User: The target is the bacterial thiamin biosynthesis sulfur carrier protein: MNITVNGEAKSIATMNVHDFLHSIDIDPRRVAVELNMDILPKAEYQATVLKDGDALEIVHFVGGG

The starting antibody Fv is: VH: EVQLVQSGAEVKKPGASVKVSCKASGYTYRRHADHWVRQAPGQGLEWIGYILTYFNVLTYRRKFQGRVTMTADTSTSTVYMELSSLRSEDTAVYYCARAELSTSGVTSMSYWGQGTLVTVSS VL: DVQVTQSPSSLSASVGDRVTITCRSSQSIYDKNPNDFLSWYLHKPGKAPQLLIYEASNRASGVPDRFSGSGSGTDFTLTISSLQPEDFATYYCQQMYEEPLTFGQGTKVEIK

Where do they meet?

Advisor: The site centers on target V59, H60, F61 and V62, leading into the glycine tail, G63 to G65. VH also covers target A32, E34 and I39, while VL reaches target D25 and R30. Numbering is sequential along each chain, not an antibody scheme. All structures and effects here are computational predictions, not measurements.

User: Does VH Y54N with VH F55D weaken binding?

Advisor: Yes, predicted binding falls sharply. In CDR-H2, VH Y54 hydrogen-bonds to target E34, and VH F55 rests against target A32, I39 and V59. The variant cannot be placed reliably, but small polar side chains probably cover this largely hydrophobic patch poorly.

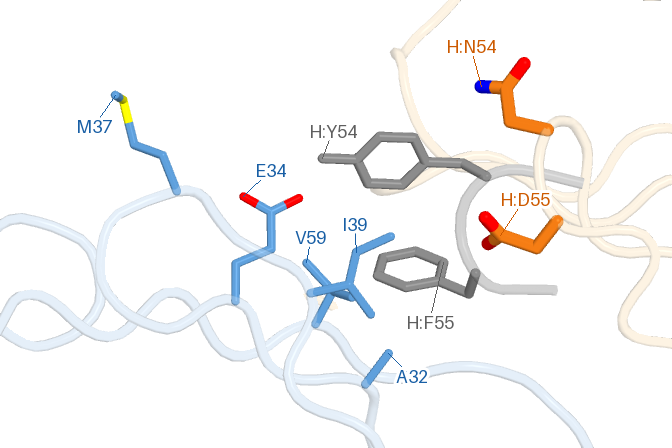
VH Y54N and F55D are overlaid on the earlier pose near target A32, E34, I39 and V59, with old side chains gray, new ones orange and target residues blue. Throughout, dashed lines are the polar contacts of just the one model drawn; the text goes by what most predictions agree on, which may be fewer bonds.

User: Does VL E99N weaken or strengthen the grip?

Advisor: Neither, the modelled grip is essentially unchanged. Both side chains at this CDR-L3 position only graze the target's tail, so the charge seems to matter little here.

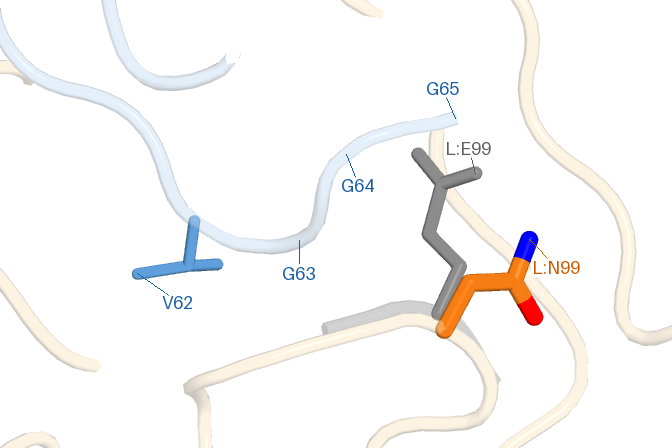
VL E99N is shown beside target V62 to G65.

User: Say whether VL P34Y with VL Y97F raises binding.

Advisor: It doesn't; predicted binding is flat. VL Y34 in CDR-L1 adds a hydrogen bond to target H60, while VL F97 in CDR-L3 trades contact with target R30 for a backbone bond to G63. VH Y54 loses target E34 and I39, so gains and losses may cancel.

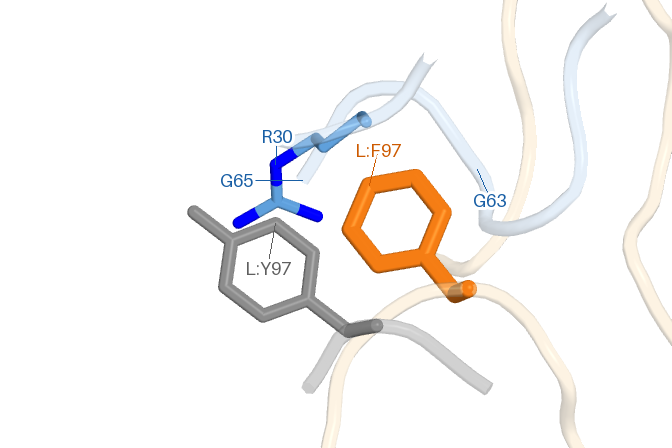
VL Y97F is shown with target R30, G63 and G65.

User: Does VL K32T leave binding intact?

Advisor: Yes, it is predicted to be essentially untouched. The CDR-L1 lysine forms a salt bridge with target D25, whereas threonine makes no lasting contact. That bridge appears dispensable.

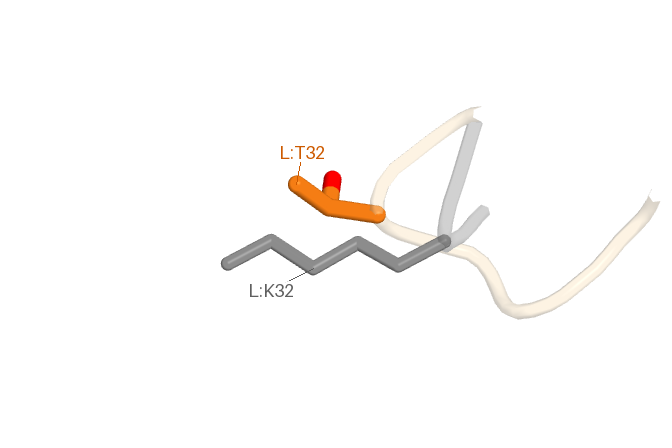
VL K32T is shown with the old binder overlaid on the new pose.

User: Does VL D31R weaken binding?

Advisor: No, computed binding looks unaffected. The CDR-L1 aspartate pairs with target R30 but sits near the negative target D27; arginine only brushes target G64. Relief from repulsion may offset the lost contacts, which include the bridge from VL K32 to target D25.

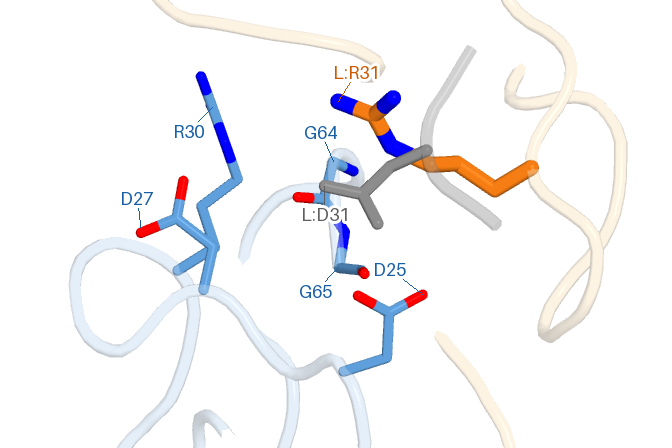
VL D31R is shown with target D25, D27, R30 and G64.

User: Does VH L101W with VL Y97R loosen or tighten the grip?

Advisor: It loosens the predicted grip. VH L101 in CDR-H3 nestles against target V59 and F61, and VL Y97 lies along target R30. Tryptophan might crowd the first site and arginine repel the second, but no dependable pose confirms either. The start remains the current lead.

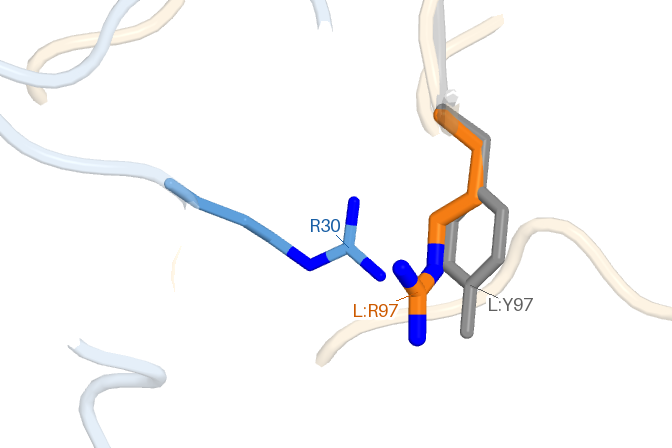
VL Y97R is overlaid on the earlier pose beside target R30.

User: Say whether VH F55Y with VH G105H raises binding.

Advisor: It does in the prediction, and this design becomes the current lead. VH Y55 keeps a ring against target A32 and I39 and gains a hydrogen bond to target E34, while VH Y54 loses its own. VH H105 in CDR-H3, like the glycine, only skims target H60. Tyrosine plausibly suits a hydrophobic patch with an acidic edge, but the mutations' contributions cannot be separated.

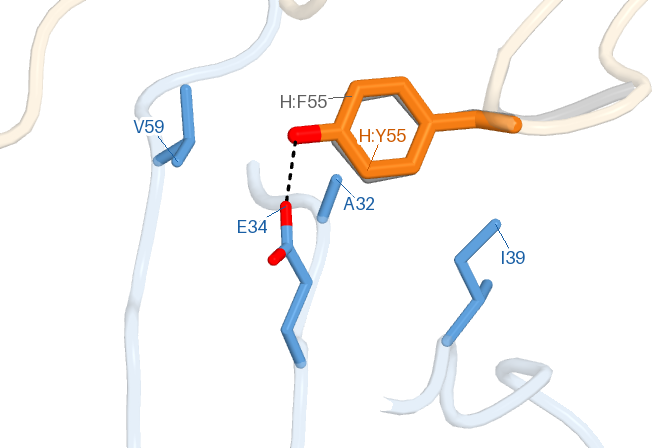
VH F55Y is shown with target A32, E34, I39 and V59.

User: Does VH H32Y with VL P34G leave binding intact?

Advisor: Yes, expected binding is about the same, and neither mutation is kept. VH position 32 in CDR-H1 makes no stable contact either way. VL G34 gives up proline's packing against target H60, perhaps balanced by new VH contacts with target I39, I58 and V59.

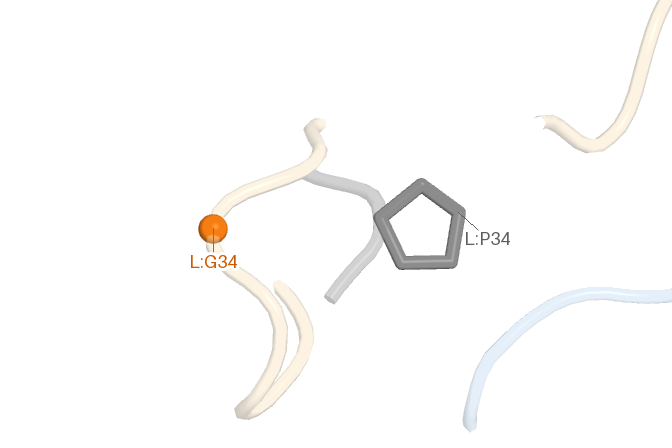
VL P34G is shown with the old binder overlaid on the new pose.

User: Does VH A33Q weaken binding?

Advisor: No, it greatly strengthens predicted binding and joins the current lead. The CDR-H1 alanine has no steady partner, but glutamine reaches target F61 and hydrogen-bonds to the V62 backbone. Its length and amide apparently fill unused space while satisfying a backbone group. VL E99 also gains a bond to the target G64 backbone.

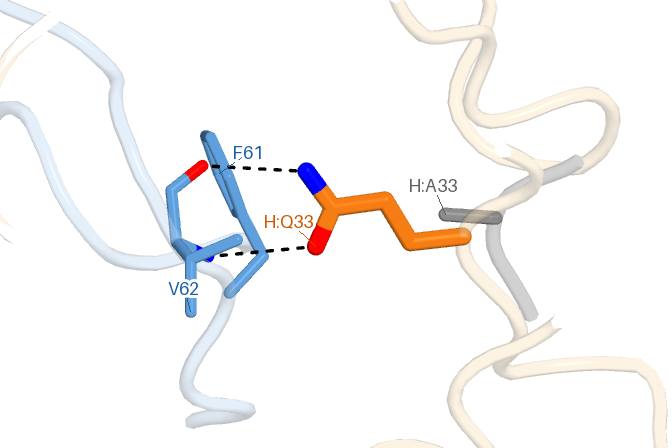
VH A33Q is shown with target F61 and V62.

User: Does VL E98H weaken or strengthen the grip?

Advisor: It strengthens the modelled grip and is carried forward. The CDR-L3 glutamate hardly meets target R30, and histidine hardly meets target G65. Elsewhere, VH R31 gains packing against target E57, VL F37 shifts from target R30 to V62, and VL D31 loses its salt bridge. These contacts do not clearly explain the gain.

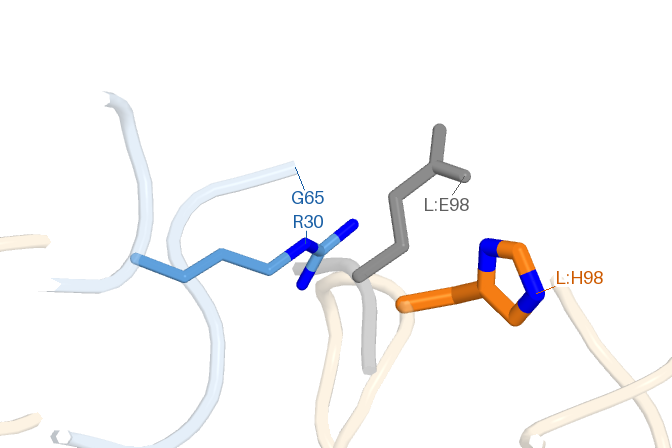
VL E98H is shown with target R30 and G65.

User: Say whether VH Y55M with VH T103Q raises binding.

Advisor: It doesn't; it lowers predicted binding substantially. VH M55 touches target A32 and K42 but lacks tyrosine's contacts with target E34 and I39. In CDR-H3, VH T103 simply leans on target N6, whereas glutamine hydrogen-bonds to target N6 and E57. Despite those bonds, either mutation could be responsible.

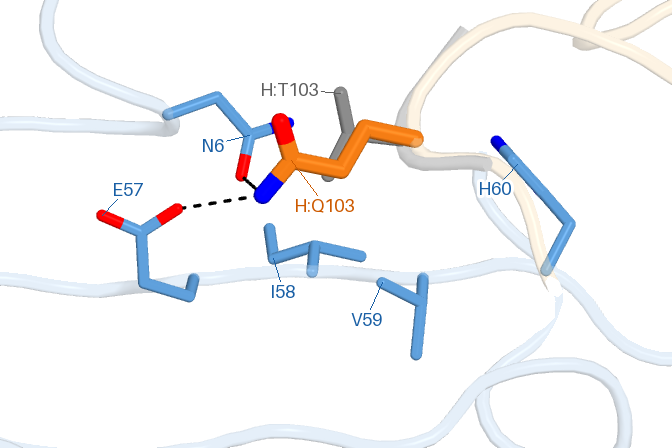
VH T103Q is shown with target N6 and E57 to H60.

User: Does VL M96Y leave binding intact?

Advisor: No, it impairs computed binding. Both residues at this CDR-L3 position contact target V62 and make a backbone bond with G63. The bulkier ring may disturb its neighbors, since VH Q33 loses target F61 and VH Y50 loses its bond to target G64.

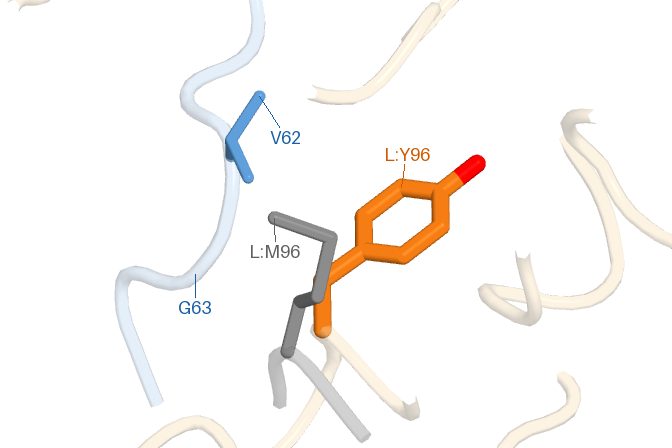
VL M96Y is shown with target V62 and G63.

User: Does VH T103V weaken binding?

Advisor: Yes, it is predicted to. Valine sits against target N6 just as threonine does, so the contacts offer no explanation. Their similar shapes suggest that the hydroxyl matters.

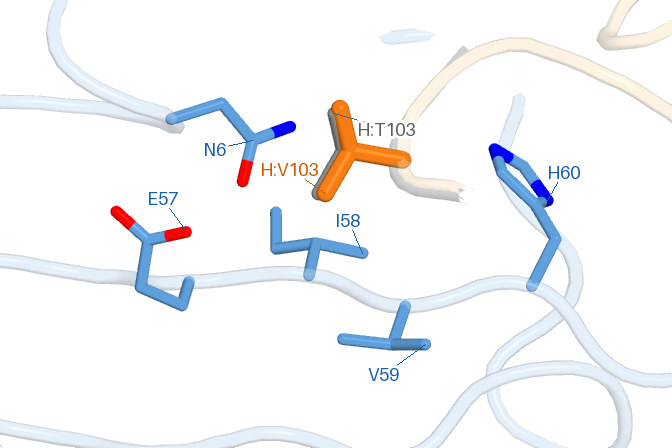
VH T103V is shown with target N6 and E57 to H60.

User: Does VH T103L loosen or tighten the grip?

Advisor: It loosens the expected grip. Leucine retains target N6, adds a backbone hydrogen bond to it and reaches target E57 and V59, while VH R31 loses its packing against target E57. Together with the valine and glutamine designs, this suggests a preference for a side chain both small and polar.

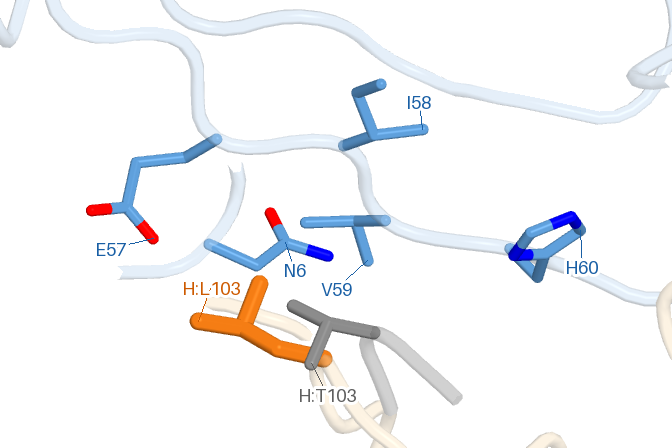
VH T103L is shown with target N6 and E57 to H60.

User: Say whether VL L101Y raises binding.

Advisor: It doesn't; predicted binding drops steeply. In the current lead, this CDR-L3 leucine lightly touches target V62 and G63. Tyrosine presses against target G63 and bonds to the G64 backbone, but VL F37 loses target V62 and VL N33 loses target I26. The larger ring may shift how the target sits.

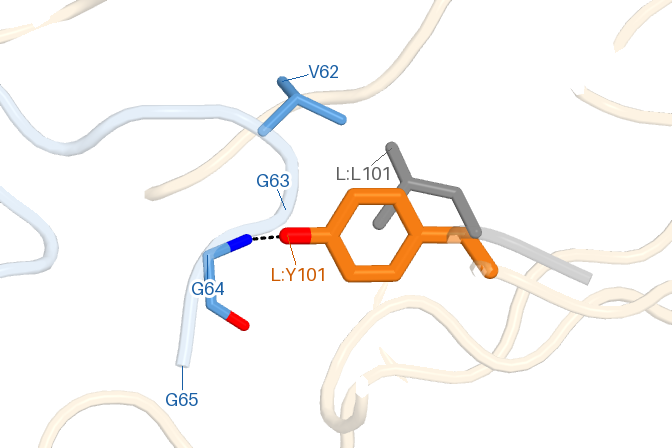
VL L101Y is shown with target V62 to G65.

User: Does VH L101R with VL Y97L leave binding intact?

Advisor: No, it severely impairs predicted binding. With no trustworthy pose, the cause is uncertain. Arginine would bring a charge where leucine meets the hydrophobic target V59 and F61, and VL L97 would remove the ring beside target R30.

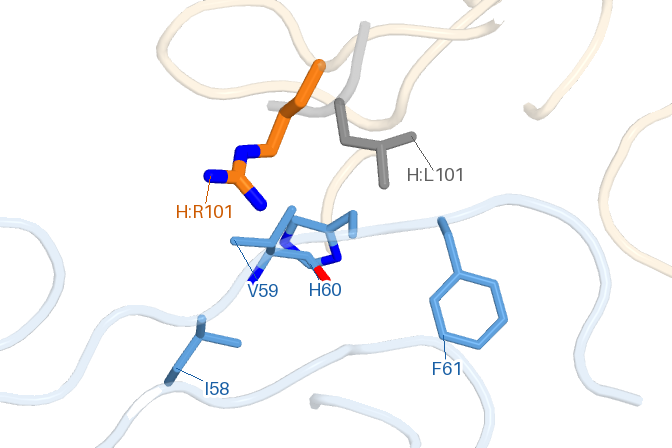
VH L101R is overlaid on the earlier pose near target I58 to F61.

User: Which design is best overall?

Advisor: The design carrying VH A33Q, VH F55Y, VH G105H and VL E98H, predicted to bind far better than the start: VH: EVQLVQSGAEVKKPGASVKVSCKASGYTYRRHQDHWVRQAPGQGLEWIGYILTYYNVLTYRRKFQGRVTMTADTSTSTVYMELSSLRSEDTAVYYCARAELSTSHVTSMSYWGQGTLVTVSS VL: DVQVTQSPSSLSASVGDRVTITCRSSQSIYDKNPNDFLSWYLHKPGKAPQLLIYEASNRASGVPDRFSGSGSGTDFTLTISSLQPEDFATYYCQQMYHEPLTFGQGTKVEIK

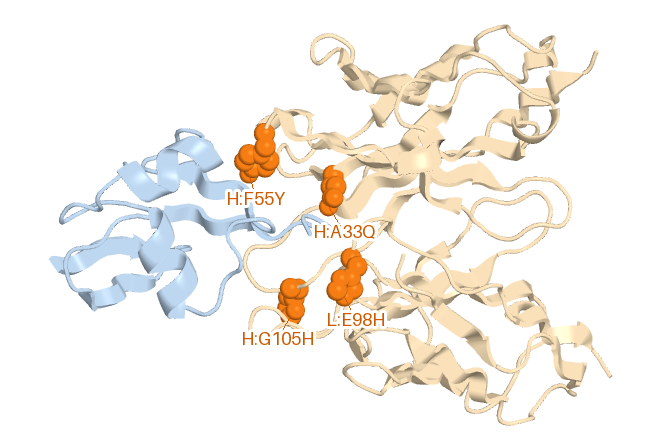
The final complex shows the target in pale blue, the binder in pale orange and side chains differing from the start as orange spheres.

User: What does this target want from a binder?

Advisor: The predictions favor hydrophobic cover for target V59, F61 and V62, supplied by VH L52, VH L101, VL F37 and VL M96. They also favor hydrogen bonds to the nearby target backbone, with glutamine at VH 33 the clearest single gain. Around target A32, E34 and I39, they favor aromatics at VH 54 and 55, with VH R30 and R31 pairing with the acid. The preferences at VH 54, 55 and 101 rest on paired mutations, so they are less certain.

Threonine is favored at VH 103 and histidine over glutamate at VL 98, while VL 31, 32 and 34 tolerate the changes tried. The predictions argue against tyrosine at VL 96 or 101, hydrophobic replacements at VH 103, stripping the CDR-H2 rings, and replacing VH L101 and VL Y97 together. Extra contacts at one position do not ensure better predicted binding, especially when others are lost.